Engineer: The surface this antibody Fv covers spans a helix, a strand and neighbouring loops of a MoaD/ThiS family protein from a Spirochaetota bacterium.

Target: MLITVHLFGSLQRFSQPDTPGIRKMDVPKGSRVEDLIKMLKTKDREVVASAINSKTCPFDKELQDGDDVFLITALGGG

Starting design: VH: EVQLQESGAELMKPGASVKISCKATGYDITDHDMEWIKQRPGHSLEWIGEIDPEDGDTYYNEKVKGKVTFTADASSNTAYMQLSSLTSEDSAVYYCARRSFGIFYWGQGTTLTVSS VL: DIELTQSPATLSVTPGDSVSLSCRASQSVSYNLHWYQQKSHESPRLLIKYISSRESGIPSRFSGSGSGTDFTLSINSVETEDFGVYFCQQANGDAVTFGGGTKLDIK

Co-folded model of the target and the binder:
């Protein structure tokens, strides 16, 4: 199933080259938000919140085909 | 089954050093940060800090800076915590825990007794 | 650091009573608020993750609620096996912190 991942802050380094802040990911049926984070090969603590379709959700929320997933990092001057 | 096995209970004298081990089975320790937690008798849980076993990066609670050192050995799937210059205030149960998206999955604990 | 304040410190109940345990954060922790049970001489056991998601194998009499800074663990019809200490934990800040715990005692 195809998921659109919206990447903020330091996570923007995982963007597709032609679409800053966005990465489209094809994931198995039954995948969860936490599975997207693992596939990005980032430390789980870098992601502090997630949302699906503008509603915040826990990291164990199951994904559906075509979801818009937002991954939020801590703000700060590093 | 994911399991964390800590080394056995320790009886130590003041001024000594001790190294507590935490062996993981059922997963590769390089996939998750390893957390360390202290619990004195009758007290709450105190987070000591964490290590990323993949690159050895560490974060220590400011209160224990200079007291503890974390290491990890990916080839043995084992994390370690060393406590130095032991005092009676170091007498506690020490837990390791696997961190998964902020959630801790705990080992059985290691009892450290520092007695004069 | 984000401070977690649990209340009450001790709660004495008879089996069959229903109880609510409070955890208050000094600032927002988003969904990164978890609850653990610790029985005497045991390590902590995960009960509730992400405020309200019950861990596999945890009885349905346990539930979590709240948002932002104000969180509750509820136990409907306490059983004798439920006596012990309950901790909340947050991992939203740079440092992980735990609440001081609520001891659930038999009356």
């Amino acid at each position: 199933m195809l998921i659109t991942v919206h990447l903020f802050g330091s996570l923007q380094r995982f963007s597709q080259p032609d679409t800053p802040g966005i990465r489209k990911m094809d994931v198995p049926k039954g995948s969860r938000v936490e599975d997207l984070i693992k596939m990005l090969k980032t430390k789980d603590r870098e992601v502090v919140a997630s949302a699906i379709n503008s509603k915040t959700c826990p990291f164990d929320k199951e994904l559906q085909d075509g979801d818009d997933v937002f991954l939020i990092t801590a703000l700060g001057g590093g | 089954e994911v399991q964390l096995q800590e080394s056995g209970a320790e009886l130590m004298k003041p001024g000594a050093s001790v190294k507590i081990s935490c062996k993981a089975t059922g997963y590769d320790i390089t996939d998750h940060d390893m957390e360390w937690i202290k619990q004195r008798p009758g007290h709450s849980l105190e987070w000591i800090g964490e290590i990323d076993p993949e690159d050895g990066d560490t974060y220590y609670n400011e209160k224990v800076k200079g007291k503890v050192t974390f290491t990890a050995d990916a080839s043995s799937n084992t994390a370690y915590m060393q406590l130095s210059s032991l005092t009676s205030e170091d007498s506690a149960v020490y837990y390791c825990a696997r961190r998964s998206f902020g959630i801790f999955y705990w080992g059985q604990g290691t009892t450290l007794t520092v007695s004069s | 650091d984000i401070e977690l304040t649990q209340s009450p410190a001790t709660l004495s109940v008879t089996p069959g009573d229903s109880v609510s345990l409070s955890c208050r954060a000094s600032q927002s922790v988003s969904y990164n608020l978890h609850w653990y049970q610790q029985k005497s001489h045991e390590s902590p056991r995960l009960l509730i993750k992400y405020i309200s998601s019950r861990e596999s194998g945890i009885p349905s009499r346990f539930s979590g609620s709240g948002s932002g800074t104000d969180f509750t663990l509820s136990i409907n019809s306490v059983e004798t096996e439920d006596f012990g200490v309950y901790f909340c934990q947050q991992a939203n800040g740079d440092a992980v912190t735990f609440g001081g715990g609520t001891k659930l005692d038999i009356k």

Analyst: All structures here are modelled, so every effect on binding is a prediction. Numbering runs sequentially along each chain. Binder residues are marked heavy or light; the rest are the target's. Acidic residues in heavy CDR2 pair with Lys43 and Arg45, heavy CDR3 covers the helix, and light-chain tyrosines lie around Pro58.

Engineer: What about heavy R99A and F101L with light Y31L and S53Q? Heavy Arg99 sits near the like-charged Arg45, and heavy Phe101 contacts Glu34, Ile37, Lys38, Asp44 and Phe59. Light Tyr31 lies against Thr56, Cys57 and Pro58, while light Ser53 grazes Asp60.

Analyst: This variant is predicted to bind far more weakly. No reliable pose emerges, and no single replacement can be blamed. The start remains the reference.

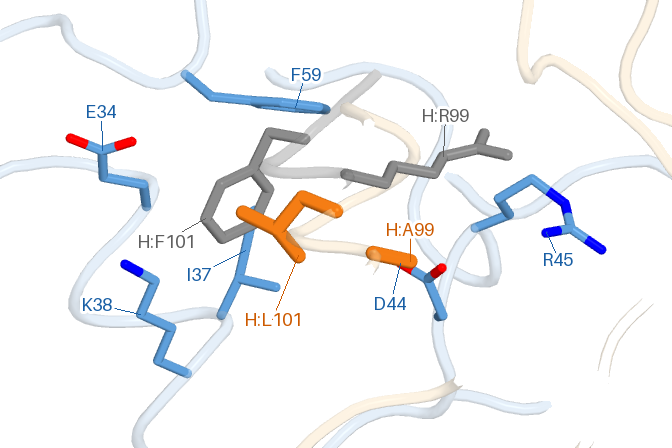
Heavy F101L and R99A near target Ile37, Asp44, Arg45 and Phe59, with old side chains gray, new ones orange and target residues blue. The close-ups each come from a single predicted structure, whose polar contacts are dashed; only those that persist from model to model count as bonds in the text.

Engineer: And light D94T, in CDR3, where the aspartate makes a backbone hydrogen bond to Arg45?

Analyst: That is expected to help, and it becomes the reference. The threonine has no stable contact here, but heavy Asp33 gains a salt bridge with Arg45. Removing a competing acid may free that arginine.

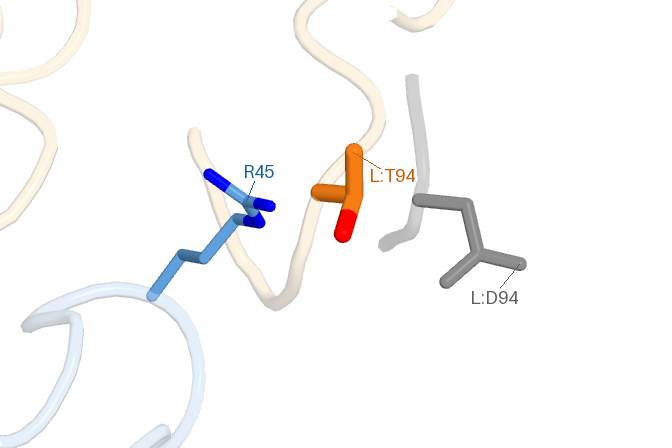
Light D94T beside target Arg45.

Engineer: Heavy Arg99, in CDR3, now only brushes Asp44 and Arg45. What does R99G do?

Analyst: It is predicted to improve binding and is carried forward. Glycine just grazes Asp44; heavy Asp57 settles against Lys43, and heavy Asp33 loses its new salt bridge. Clearing bulk and positive charge from beside Arg45 probably explains the gain.

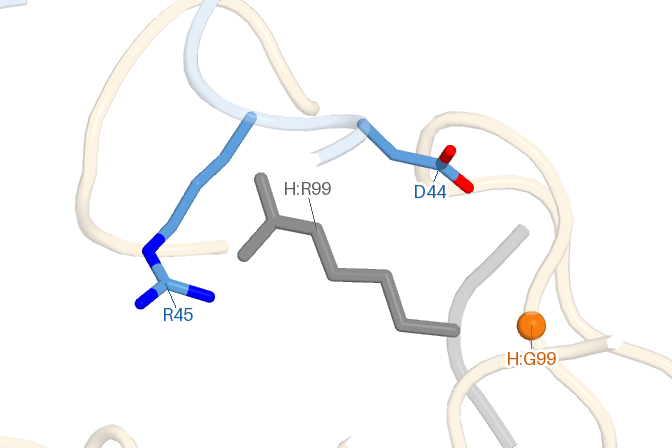
Heavy R99G near target Asp44 and Arg45.

Engineer: Suppose that glycine, barely reaching Asp44, becomes aspartate: heavy G99D?

Analyst: Binding is predicted to weaken, so glycine stays. The aspartate pairs with Arg45 but also approaches the like-charged Asp44, and heavy Phe101 loses its backbone hydrogen bond to Asp44. With opposite target charges side by side, attracting one seems to mean repelling the other.

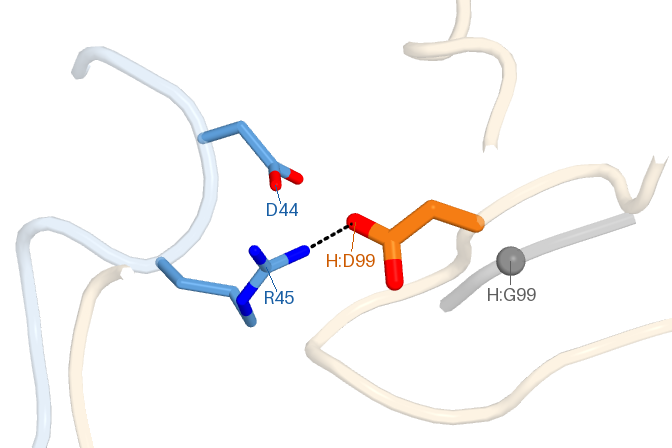
Heavy G99D near target Asp44 and Arg45.

Engineer: Light Tyr50, in CDR2, rests on Pro58, Phe59 and Asp60. How does Y50H fare?

Analyst: It is expected to hurt badly and is dropped. The complex has no dependable pose. Histidine's smaller, more polar ring may cover the proline and phenylalanine poorly.

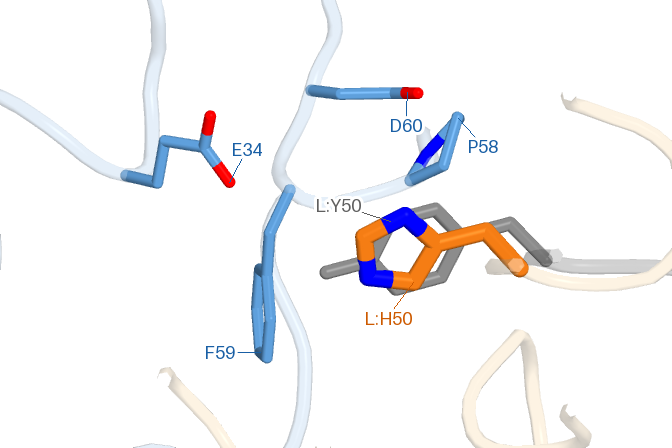
Light Y50H near target Pro58, Phe59 and Asp60.

Engineer: What about light N32P, Y50S and S53M together? Light Asn32 hydrogen-bonds to the Val48 backbone, light Tyr50 covers Pro58 through Asp60, and light Ser53 skims Asp60.

Analyst: The variant is predicted to bind much more weakly and is set aside. Its placement is uncertain. Losing both an aromatic ring and a hydrogen-bonding amide could be responsible, though the effects cannot be separated.

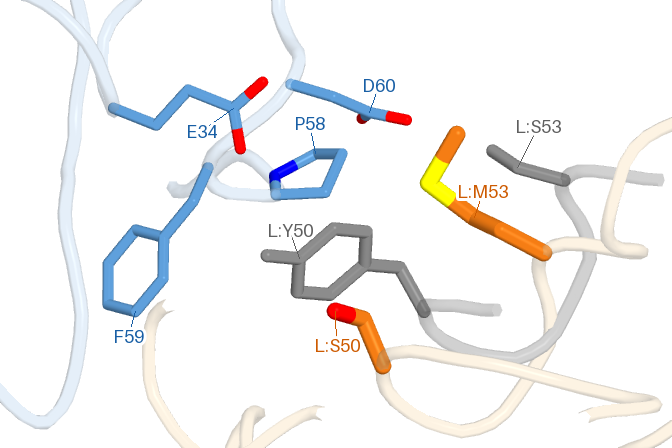
Light Y50S and S53M near target Pro58, Phe59 and Asp60.

Engineer: And light N32I alone, replacing the CDR1 amide that bonds to the Val48 backbone?

Analyst: That is predicted to impair binding severely, so asparagine stays. Isoleucine nestles against Val48 and Phe59 but cannot make the side-chain hydrogen bond, and several heavy-chain contacts shift. This edge of the strand apparently wants a polar partner more than extra hydrophobic contact.

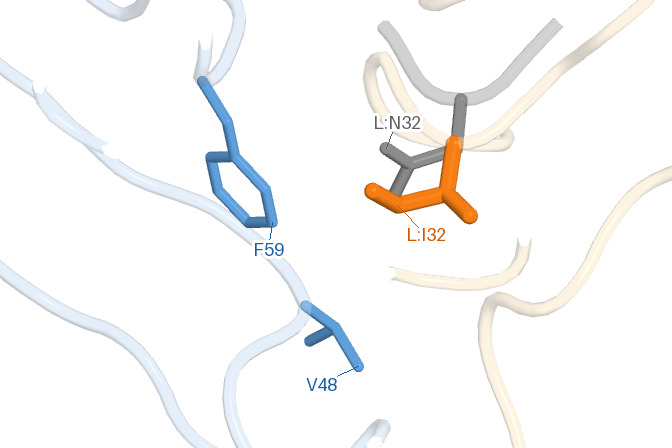
Light N32I beside target Val48 and Phe59.

Engineer: Next door, light Tyr31 lies along Thr56, Cys57 and Pro58. What happens with Y31S?

Analyst: It is expected to hurt, and the reference stands. Serine scarcely reaches Cys57 and Pro58, suggesting that this loop needs a broad side chain to cover it.

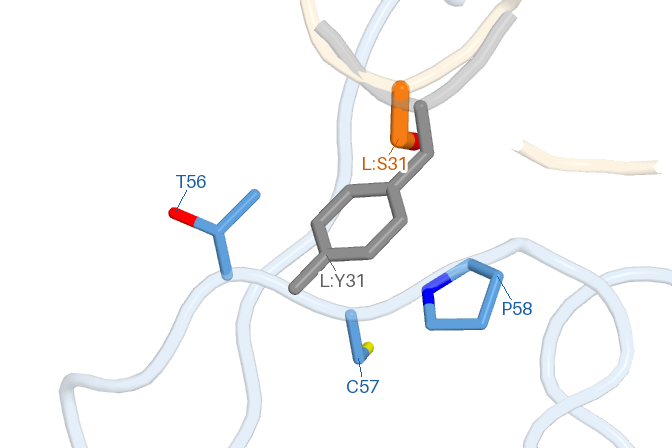
Light Y31S beside target Thr56, Cys57 and Pro58.

Engineer: Consider heavy M34F and F101L with light N32Q and N92L. Heavy Met34 has no steady contact, and heavy Phe101 covers the helix, Asp44 and Phe59. Light Asn32 bonds to the Val48 backbone, while light Asn92 grazes Val48.

Analyst: This variant is predicted to bind more tightly and becomes the reference. Heavy Leu101 keeps Glu34, Ile37, Phe59 and the backbone bond to Asp44, giving up Lys38. Light Gln32 preserves the Val48 bond, and light Leu92 now presses against that valine. Heavy Phe34 stays off the target, while heavy Asp33 gains a backbone bond to Asp44. Adding hydrophobic contact at Val48 while keeping its polar partner is a plausible benefit, but the credit is shared.

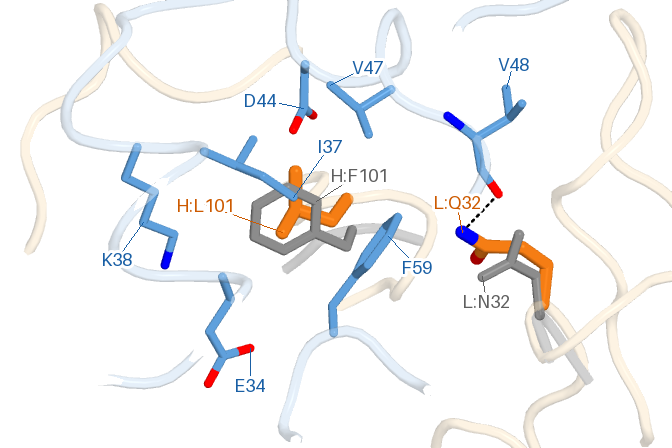
Heavy F101L and light N32Q near target Ile37, Asp44, Val48 and Phe59.

Engineer: What of heavy S100D and L101G with light V96L? Heavy Ser100 brushes Lys38 and Asp44, heavy Leu101 sits on Glu34, Ile37 and Phe59, and light Val96 contacts Arg45.

Analyst: Together they are predicted to impair binding and are not kept. Light Leu96 still meets Arg45. Heavy Gly101 retains only the backbone bond to Asp44, and heavy Asp100 puts negative charge near that same acid. Lost packing and repulsion may both contribute.

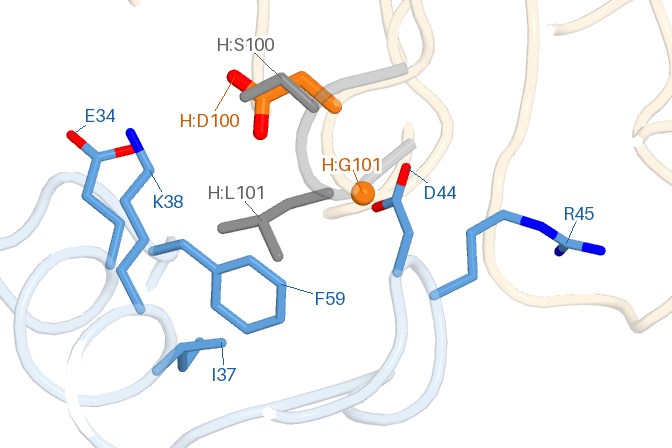
Heavy L101G and S100D near target Ile37, Lys38, Asp44 and Phe59.

Engineer: Heavy Gly99 still hardly touches Asp44. What about G99K?

Analyst: Weaker binding is predicted, so glycine remains. Lysine merely skims Asp44 and Arg45, and light Gly93 loses a backbone bond to Arg45. Arginine, aspartate and lysine all trail glycine here, suggesting little room for a charged side chain of either sign.

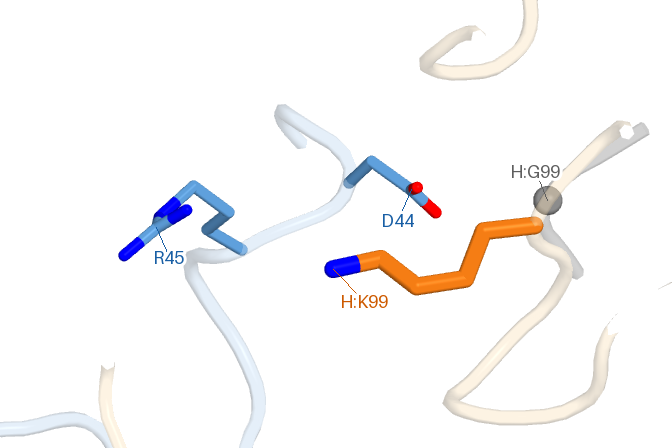
Heavy G99K near target Asp44 and Arg45.

Engineer: Take heavy D33N with light S30L and A95V. Heavy Asp33, in CDR1, lies against Asp44 with a backbone bond, despite their like charges. Light Ser30 grazes Ala49, and light Ala95 has no stable contact.

Analyst: The combination is expected to help and is the new reference. Heavy Asn33 keeps the bond and packing without the repulsion, and heavy Glu50 gains packing on Arg45. Light Leu30 still only grazes Ala49, and light Val95 stays clear. Charge relief is a likely reason, though no variant isolates it.

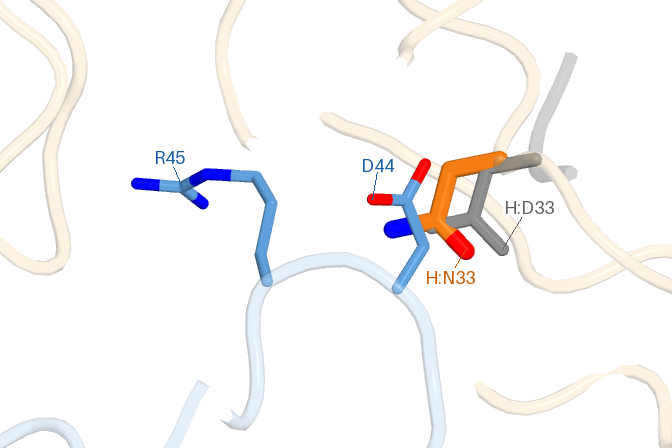
Heavy D33N near target Asp44 and Arg45.

Engineer: What about N33K, G99K, S100N and G102S, all heavy? Heavy Asn33 bonds to and rests on Asp44. The other three brush that residue, with heavy Gly102 also skimming Arg45.

Analyst: They are predicted to impair binding greatly, leaving the reference unchanged. No trustworthy pose results. G99K was already unfavorable alone, and further bulk may crowd this loop of the target.

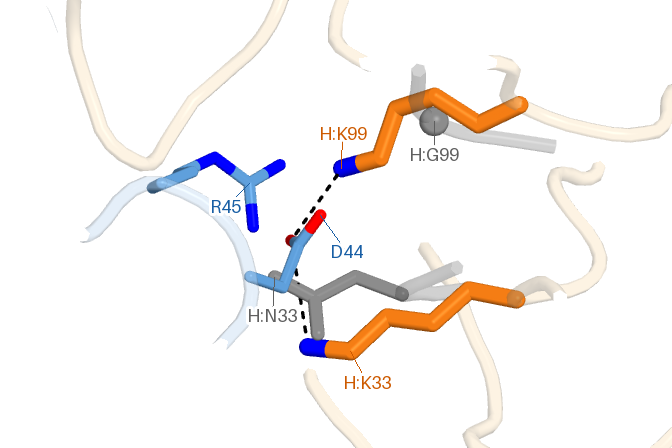
Heavy N33K and G99K near target Asp44 and Arg45.

Engineer: Heavy Asp57, in CDR2, now barely reaches Lys43. How does D57Y compare?

Analyst: Predicted binding is about the same, so aspartate is retained. Tyrosine lies against Lys43, but that contact may only offset the loss of a nearby negative charge.

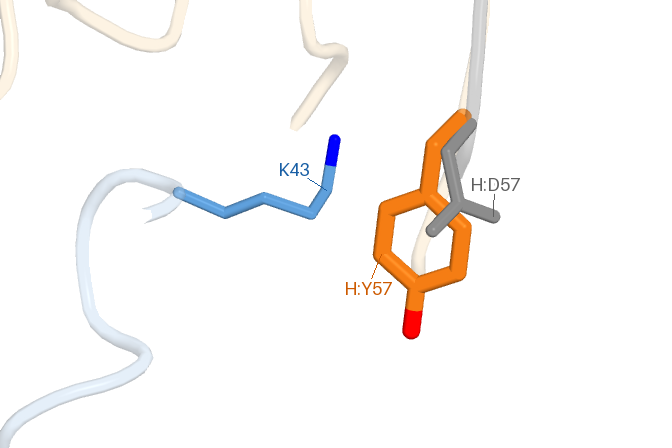
Heavy D57Y beside target Lys43.

Engineer: And heavy N33Q and L101W with light L92V? Heavy Asn33 bonds to Asp44, as does heavy Leu101, which also covers Glu34, Ile37 and Phe59. Light Leu92 rests on Val48.

Analyst: This variant is predicted to bind far more weakly and is discarded. Heavy Gln33 still touches Asp44, heavy Trp101 additionally reaches Lys38, and light Val92 stays on Val48. However, both backbone bonds to Asp44 disappear, as do light Gln32's bond to Val48 and heavy Asp52's salt bridge with Lys43. The larger side chains may push the binder out of register.

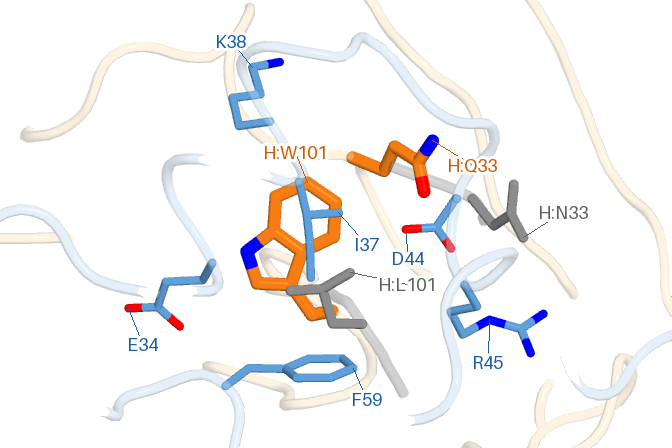
Heavy L101W and N33Q near target Ile37, Lys38, Asp44 and Phe59.

Engineer: What about heavy N33Y with light Y31K, L92N and T94D? Heavy Asn33 holds Asp44, light Tyr31 covers Thr56 through Pro58, and light Leu92 meets Val48. Light Thr94 now hydrogen-bonds to Arg45 and the Gly77 backbone.

Analyst: That set is expected to hurt greatly and is not adopted. The binder cannot be placed with confidence. Several contact points change at once, including a reversal of the favorable light D94T, so the cause is unresolved.

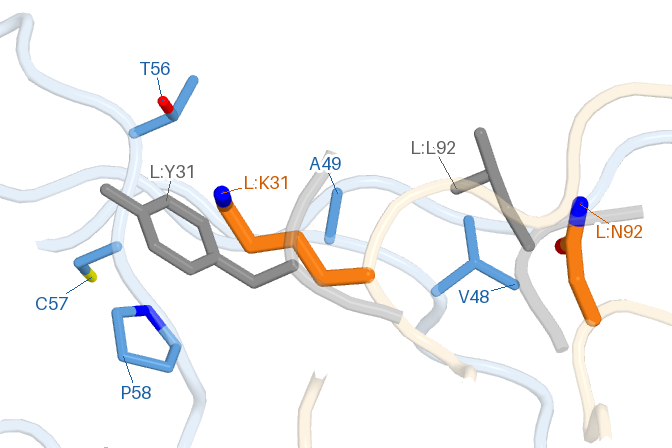
Light Y31K and L92N near target Val48, Thr56, Cys57 and Pro58.

Engineer: And heavy H32E with light S53N and T94H? Heavy His32 grazes Asp44, light Ser53 now hydrogen-bonds to Asp60, and light Thr94 bonds to Arg45 and Gly77.

Analyst: Much weaker binding is predicted, and the reference holds. Heavy Glu32 pairs with Lys38, and light Asn53 keeps the Asp60 bond. Light His94 keeps Arg45 but trades the Gly77 bond for contact with Gly78. Heavy Asn33 loses Asp44, so new salt bridges may come at the expense of the central fit.

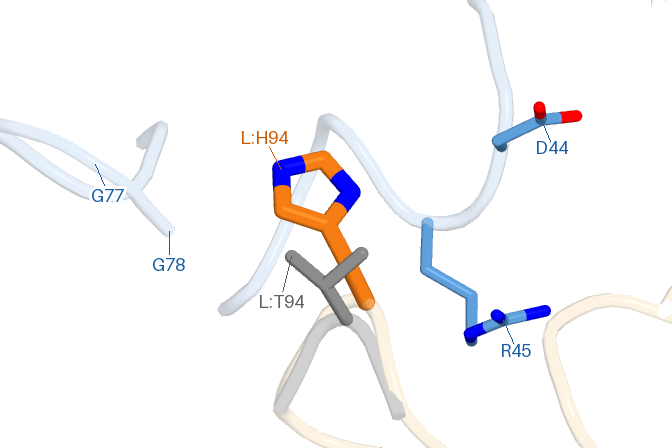
Light T94H near target Arg45, Gly77 and Gly78, with the old binder laid onto the new pose.

Engineer: Which design is best overall?

Analyst: The one carrying heavy D33N, M34F, R99G and F101L with light S30L, N32Q, N92L, D94T and A95V. It is predicted to bind far more tightly than the start, with a confidently modelled interface.

Final design: VH: EVQLQESGAELMKPGASVKISCKATGYDITDHNFEWIKQRPGHSLEWIGEIDPEDGDTYYNEKVKGKVTFTADASSNTAYMQLSSLTSEDSAVYYCARGSLGIFYWGQGTTLTVSS VL: DIELTQSPATLSVTPGDSVSLSCRASQSVLYQLHWYQQKSHESPRLLIKYISSRESGIPSRFSGSGSGTDFTLSINSVETEDFGVYFCQQALGTVVTFGGGTKLDIK

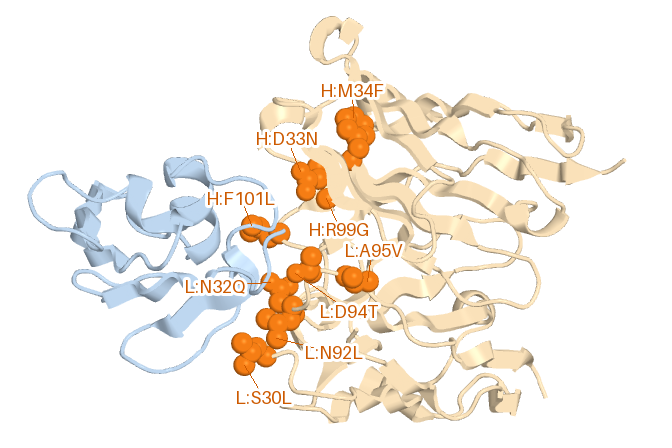
The whole final complex, with the target pale blue, the binder pale orange and side chains that differ from the start as orange spheres.

Engineer: So what does this target want from a binder?

Analyst: Around Lys43, Asp44 and Arg45, the predictions favor carefully placed charge: heavy Asp52 and Asp55 facing the lysine, heavy Glu50 facing the arginine, and glycine at heavy 99. Neutral heavy Asn33 and light Thr94 suit the same loop, where backbone hydrogen bonds anchor the binder.

Elsewhere they favor leucine or phenylalanine at heavy 101 over Ile37 and Phe59, and tyrosines at light 31 and 50 around Pro58. Val48 is best served by an amide at light 32 for its backbone, with leucine at light 92 alongside.

They argue against shrinking those tyrosines, putting a hydrophobic residue at light 32, charging heavy 99, or adding bulk that disrupts the backbone bonds to Asp44.